Researcher: This site poses a mixed chemical problem: a binder has to cover nonpolar and aromatic side chains on a sheet while accommodating the charges and histidines around them. The target is a ketosteroid isomerase-related protein from Cyanobacteriota, possibly a single domain of it.

Target sequence: MSKAQANLSLVGKIPALLPDRLDEIKELFADDFVWHYINPQLPQLHGDYQRLDGLQGFFRKLGKLTDNTFSVRVQQAYAVGDEFVVAHACPSMTLDGSSFEIDAVVVWRIVDQRLKEAWDIPSLHSLRSQSSS

Starting 64-residue minibinder: MKKSVIEGFDGVQPVEIPSPTKLTDEEVRELAEEFLRDPKARSSEDGAKVVERVEKRFEERRKR

This is the structural model for those sequences.
């Protein structure tokens, strides 16, 4: 198995464990893991989250803000070299009674078979209202 | 010109509505490549600058 294939397999474990089961793969996170959430439109979430417990805190905040309506589907993912996986995600959520979907690019960095760093980049121009009928 | 008219509902277009667009595979790759190219873009603060630059580029393409 190539490093690229191994990295894709590792990142592929994550969606099924969101939001609250990441402890099940805690050994696959580097001790100094950092999650960067890049969304200035949500300043209470925008920022850097240290280690796995920081990432878990990010998802708890997101759950509270969205009244637990946040969900995400990964449409595609691909490896870049031996260290990176890029995922095209489509998160959806309800905030203050408004439901919407957005595209996001998540870049994962993998070093020594562990998740070392990630950047979660919602694309603000892709924000679209979800009509329920 | 009526782009400055703000009207609530029913047949009047709101001012400055963002045009919703799914990202294409090329746009996903372009955004990711921009991040990977610049090691100084790795913080959330500096990363926001990269995102702003790339999204402006996407908007410019849509204009013409």
């Amino acid at each position: 198995m190539s490093k690229a294939q191994a990295n894709l397999s590792l990142v592929g474990k994550i969606p099924a464990l969101l939001p609250d089961r990441l402890d099940e793969i805690k050994e696959l996170f580097a001790d100094d893991f950092v999650w960067h959430y890049i969304n200035p439109q949500l300043p209470q979430l925008h920022g850097d989250y240290q280690r796995l417990d920081g990432l878990q805190g990010f998802f708890r905040k997101l759950g509270k803000l969205t009244d637990n309506t946040f969900s995400v589907r990964v449409q595609q993912a691909y490896a870049v070299g031996d260290e990176f996986v890029v995922a095209h995600a489509c998160p959806s959520m309800t905030l203050d009674g408004s439901s919407f979907e957005i595209d996001a690019v998540v870049v994962w960095r993998i070093v020594d078979q562990r998740l070392k760093e990630a950047w979660d980049i919602p694309s603000l121009h892709s924000l679209r209202s979800q009509s329920s009928s | 010109m009526k782009k400055s008219v703000i009207e609530g509902f029913d047949g009047v277009q709101p001012v400055e509505i963002p045009s919703p667009t799914k990202l294409t595979d090329e746009e996903v790759r372009e955004l990711a490549e921009e991040f990977l190219r610049d090691p100084k873009a790795r913080s959330s603060e500096d990363g926001a600058k990269v995102v702003e630059r790339v999204e402006k580029r996407f908007e410019e393409r849509r204009k013409r």

Modeller: The structures are models, so every effect on binding is a prediction, not a measurement.

Researcher: Take L23→D, R29→I and E55→Y. L23 lies against target D103 and S123, R29 rests on target Y78, and E55 grazes target P122 to H125.

Modeller: Computed binding goes down, and no reliable pose emerges. An aspartate beside target D103 might be repelled, but the three effects can't be separated.

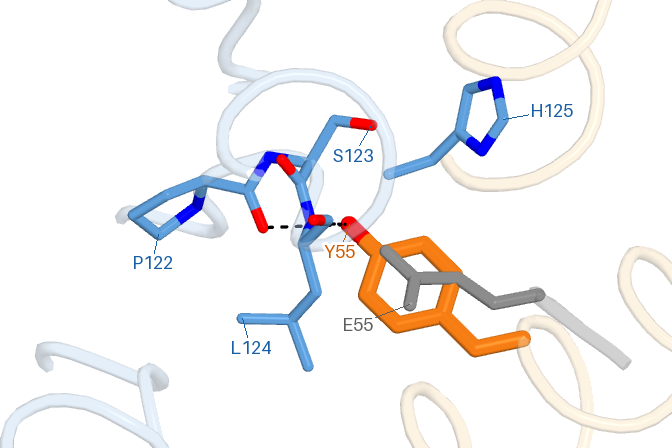
E55→Y near target P122 to H125, with the old side chain gray, the new one orange and target residues blue. Here and below, any dashes link polar atoms that lie close in one sampled model; the description keeps to bonds found in a majority of the models.

Researcher: What about F35→L, E45→L and F58→L? F35 sits against target I38, W119 and I121, E45 brushes target H46, and F58 has no lasting contact.

Modeller: This design scores below the start, and its placement is uncertain. Leucine may cover that nonpolar patch less fully than the F35 ring.

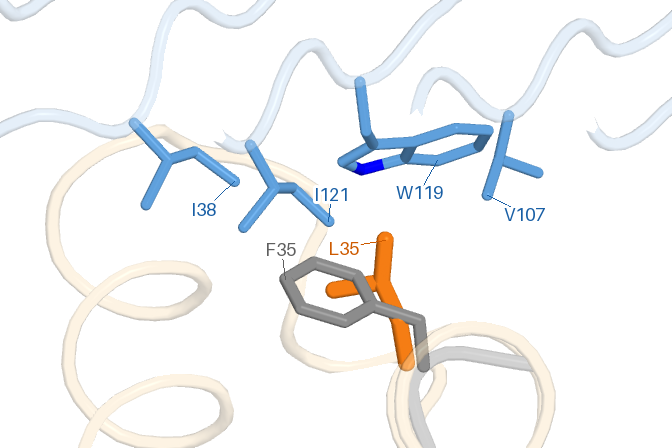
F35→L with target I38, V107, W119 and I121.

Researcher: And P20→G? This loop proline only skims target H125, L127 and R128.

Modeller: Predicted affinity increases, making this the working design. The pose shifts and G20 forms a backbone hydrogen bond with target L127. Glycine has the amide hydrogen that proline lacks, and its flexibility probably helps the chains align.

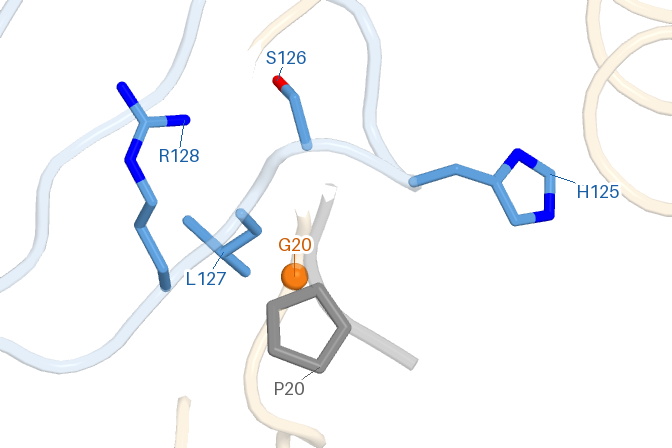
P20→G beside target H125 to R128.

Researcher: Next come I17→L, K22→N and E45→R. I17 touches target F100, and E45 is still near target H46. K22 forms a salt bridge with target D103 and a hydrogen bond with target Q75, though target R73 and R128 are close and also positive.

Modeller: Computed binding is about level, so the working design stays. N22 hydrogen-bonds to target R128, but the salt bridge, the F100 contact and G20's backbone bond disappear as the pose moves. Relief from charge repulsion may offset those losses.

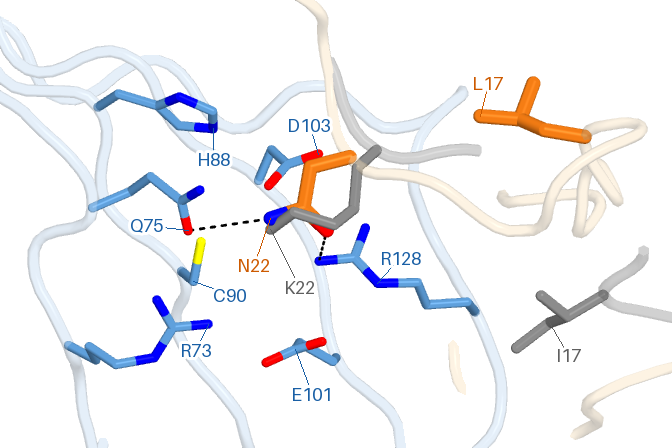
K22→N and I17→L, with target residues including R73, Q75, D103 and R128.

Researcher: How do D25→G, F35→H and R62→K fare? D25 is just within reach of target Q75 and Q76, F35 covers its nonpolar patch, and R62 grazes target H125.

Modeller: Predicted affinity decreases sharply, with no dependable pose. Histidine may be too polar for the patch, and glycine could loosen the first helix.

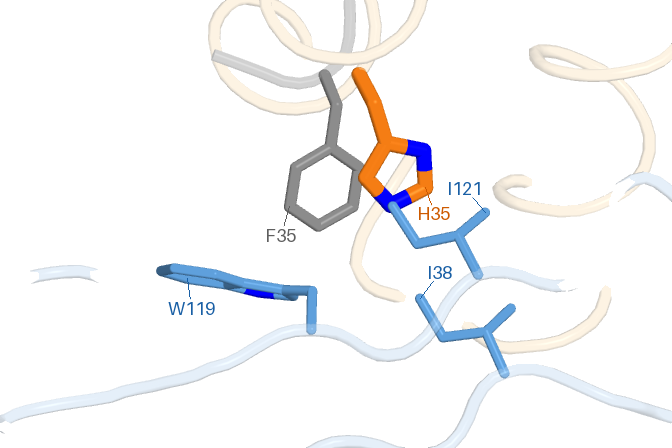
F35→H with target I38, W119 and I121.

Researcher: Consider V28→L, A32→R and E55→Q. V28 meets target H88 and V105, and A32 meets target V86. E55 now hydrogen-bonds to target S123 and the L124 backbone.

Modeller: The combination is computed to be highly unfavorable, and the binder can't be placed reliably. Larger residues at 28 and 32 may crowd the sheet, while glutamine is a weaker hydrogen-bond acceptor than glutamate.

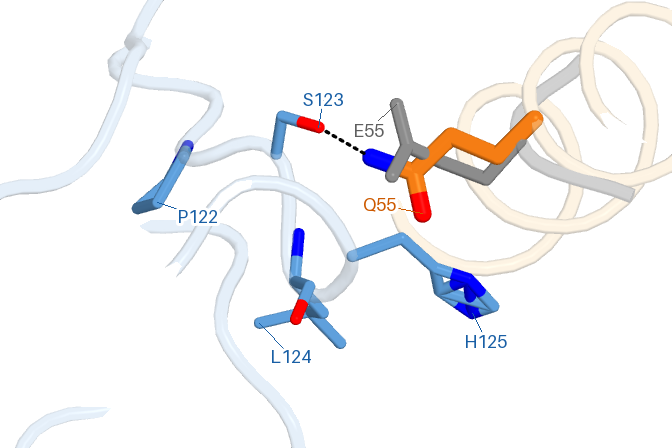
E55→Q beside target P122 to H125.

Researcher: What of D25→N, R29→L and S44→F? D25 and R29 have the same neighbors as before. S44 lies on target G47 and hydrogen-bonds to target D48.

Modeller: It scores far below the working design, without a trustworthy pose. Phenylalanine can't make the serine's side-chain bond, which may be part of the cost.

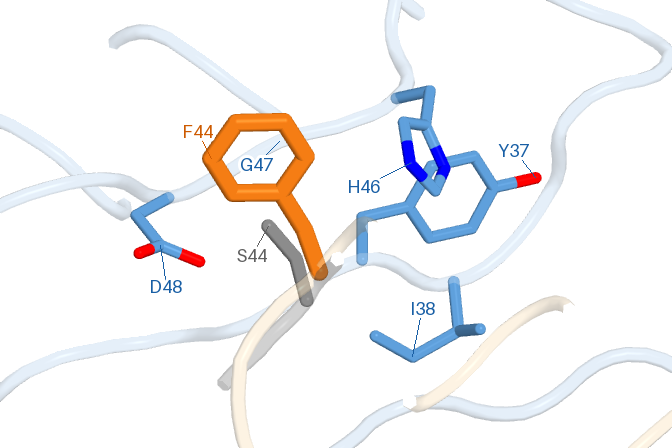
S44→F near target H46, G47 and D48.

Researcher: Suppose we take K22→Q, A32→P and L36→F. K22 pairs with target D103, A32 touches target V86, and L36 covers target V80, F84 and V107.

Modeller: Computed binding goes down. In a shifted pose, Q22 keeps the bond to target Q75 but has no salt bridge, and F36 leaves target V80 and F84 for V107 and W119. P32 also reaches target V105, though proline may distort the helix.

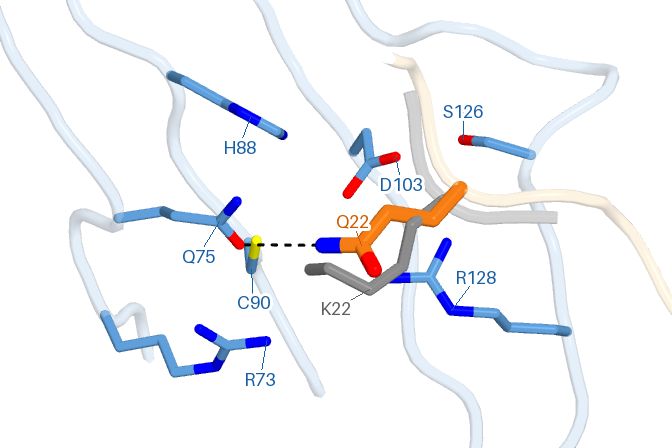
K22→Q with target R73, Q75, D103 and R128.

Researcher: And S19→D, at a loop serine with no regular target contact?

Modeller: That is computed to be favorable and joins the working design. D19 only brushes target L127, so the contacts don't explain the gain.

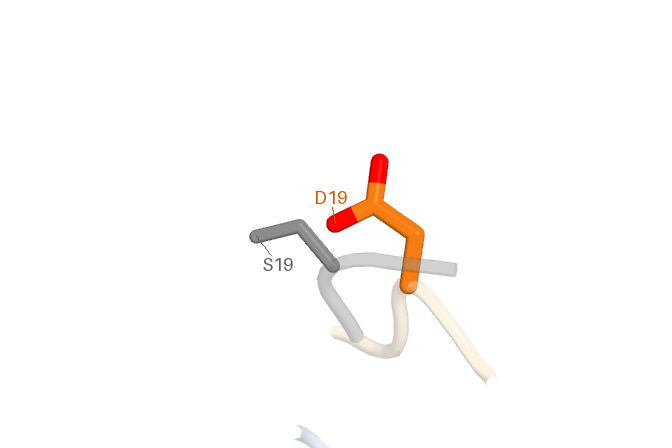
S19→D, with no target residue close enough to draw.

Researcher: Now T21→K, V28→S and R29→K. T21 shares a backbone hydrogen bond with target H125, V28 lies on target H88 and V105, and R29 on target Y78.

Modeller: Predicted affinity increases, and all three carry forward. The lysines preserve the old contacts, while S28 hydrogen-bonds to target Q76 and H88. E55 also gains a bond to the target H125 backbone. Serine may suit this polar edge of the sheet.

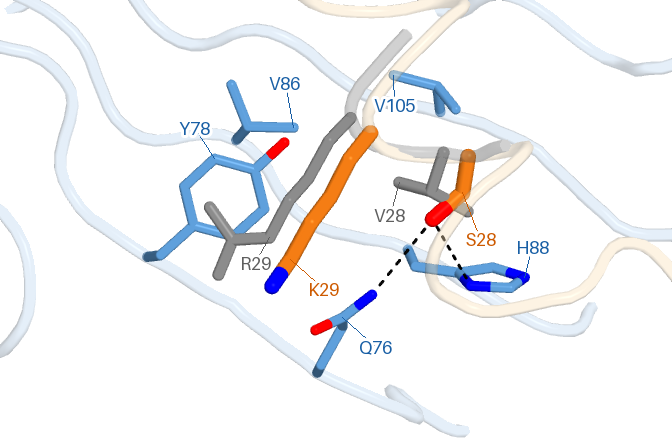
V28→S and R29→K with target Q76, Y78, H88 and V105.

Researcher: What does S28→V do alone, replacing the serine bonded to target Q76 and H88?

Modeller: It scores below the working design. Valine regains target V105, but both hydrogen bonds go, the pose moves, and D25 loses target Q75 and Q76. So serine is preferred here, perhaps for its size as much as its hydroxyl.

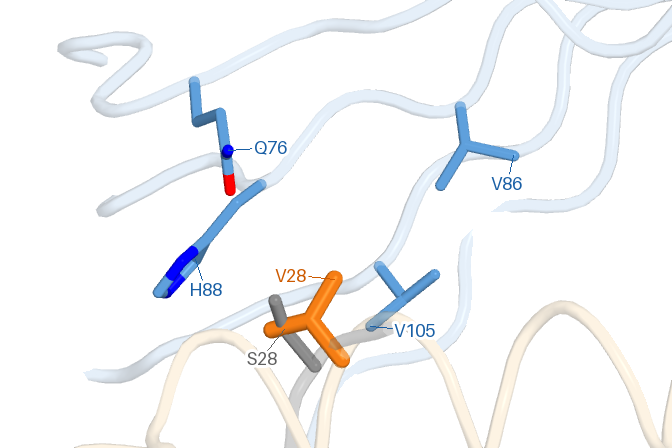
S28→V with target Q76, V86, H88 and V105.

Researcher: Then K22→M, L31→F and E55→D? K22 holds its salt bridge, L31 rests on target V105, and E55 bonds to target S123 and the H125 backbone.

Modeller: Computed binding goes down steeply, although F31 adds target I121 and S123, and D55 still bonds to target S123. M22 has neither the salt bridge nor the bond to target Q75, which D25 loses too. Extra packing may not repay those polar losses.

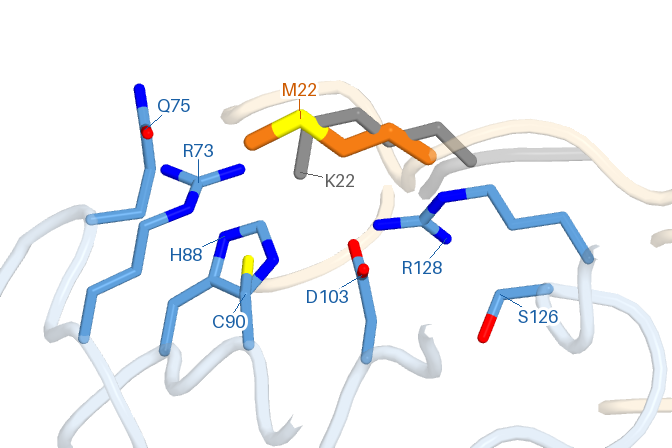
K22→M with target R73, Q75, D103 and R128.

Researcher: How about L31→V, at the same contact with target V105?

Modeller: Predicted affinity decreases. The contact survives, but E55 loses its bond to the target H125 backbone. Valine is shorter and less suited to a helix, which may alter how the binder sits.

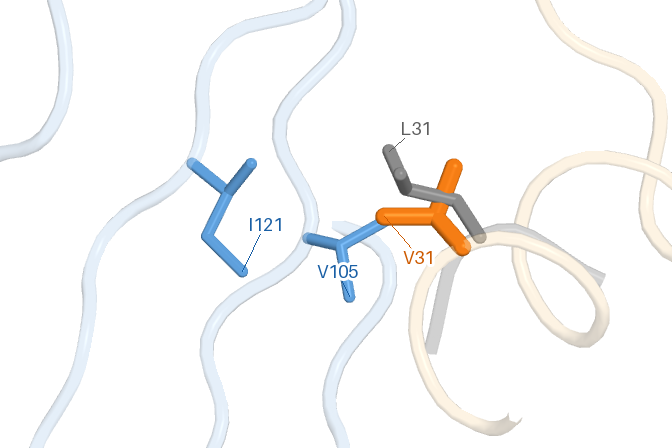
L31→V with target V105 and I121.

Researcher: Take S28→A, G47→V and A48→P. S28 bonds to target Q76 and H88. In the second helix, G47 skims target I38 and A48 touches target P40.

Modeller: This scores above the working design and replaces it. V47 covers target I38 and I121, and P48 covers target I38 and P40, although F35 loses I38. A28 still touches target H88, which now hydrogen-bonds to D25. The added nonpolar coverage plausibly helps, and the serine hydroxyl is dispensable in this combination.

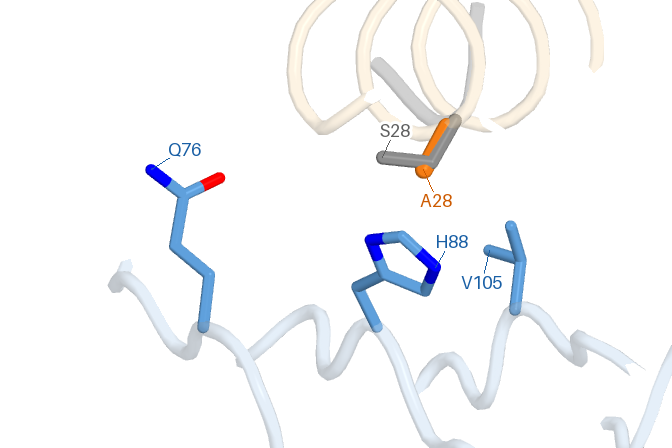
S28→A with target Q76, H88 and V105.

Researcher: And P48→D, where the proline lies over target I38 and P40?

Modeller: The mutation is computed to be strongly unfavorable. Aspartate retains only target P40, the pose shifts, and distant P18 loses target F100 and L127. A charge probably fits this nonpolar surface poorly.

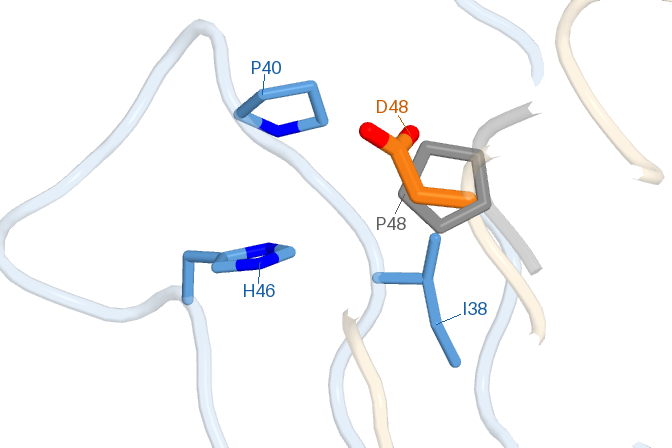
P48→D with target I38, P40 and H46.

Researcher: What happens with A32→M, at the alanine facing target V86?

Modeller: Predicted affinity decreases greatly, and no credible pose remains. The helix probably lies too close to the sheet for a long side chain, consistent with the arginine design.

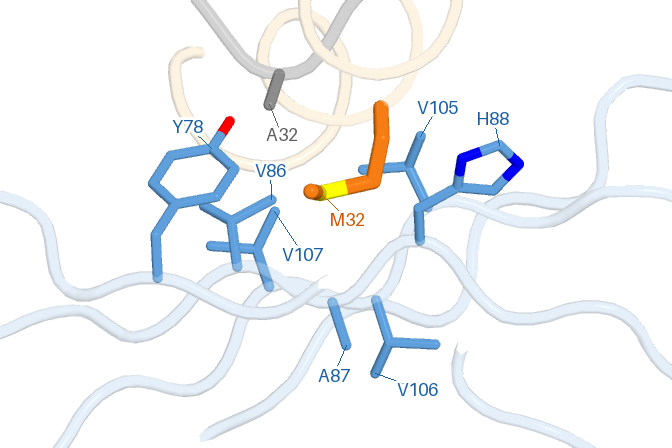
A32→M laid onto the earlier pose, with target residues including Y78, V86, H88 and V105.

Researcher: What about R42→V? This loop arginine lies against target W119 and hydrogen-bonds to it through its backbone.

Modeller: Computed binding goes down a long way, leaving the pose unresolved. Short, branched valine may fail to cover the tryptophan or may reshape the loop.

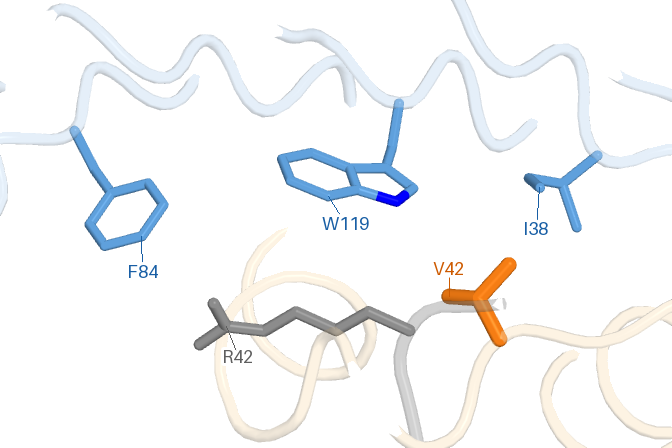
R42→V laid onto the earlier pose, with target I38, F84 and W119.

Researcher: And D10→S, at a loop position with no persistent target contact?

Modeller: Predicted affinity is essentially unchanged, and the mutation isn't kept. Serine makes no stable contact either.

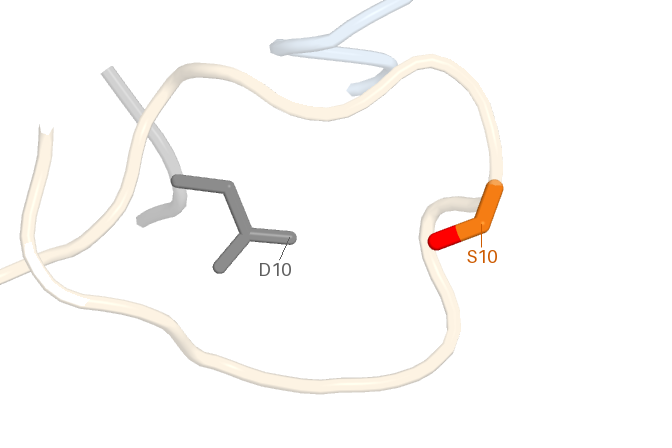
D10→S with the old binder laid onto the new pose and no target residue near enough to draw.

Researcher: Which design is best overall?

Modeller: The one carrying S19→D, P20→G, T21→K, V28→A, R29→K, G47→V and A48→P. Its computed binding is far above the start's, and its interface is modelled with confidence.

Final sequence: MKKSVIEGFDGVQPVEIPDGKKLTDEEAKELAEEFLRDPKARSSEDVPKVVERVEKRFEERRKR

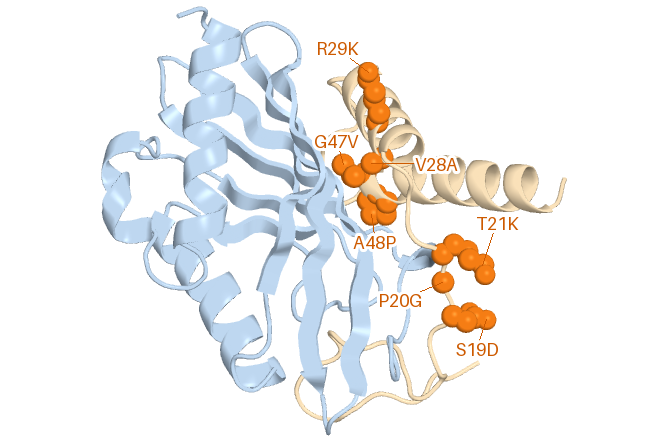
The final complex, with the target pale blue, the binder pale orange and side chains that differ from the start as orange spheres.

Researcher: So what does this target want from a binder?

Modeller: The predictions favor a loop that pairs its backbone with target H125 to S129, helped by glycine at 20. Along the first helix they favor small residues at 28 and 32, and leucine at 31 against target V105. They also favor a nonpolar pair, V47 and P48, over target I38, and R42 against target W119.

F35 on target W119 and I121, L36 on target V80 and F84, and the polar contacts of K22, S44 and E55 look worth keeping, although they change only alongside other mutations. The predictions argue most clearly against bulk at 32, aspartate at 48, and valine at 28, 31 or 42.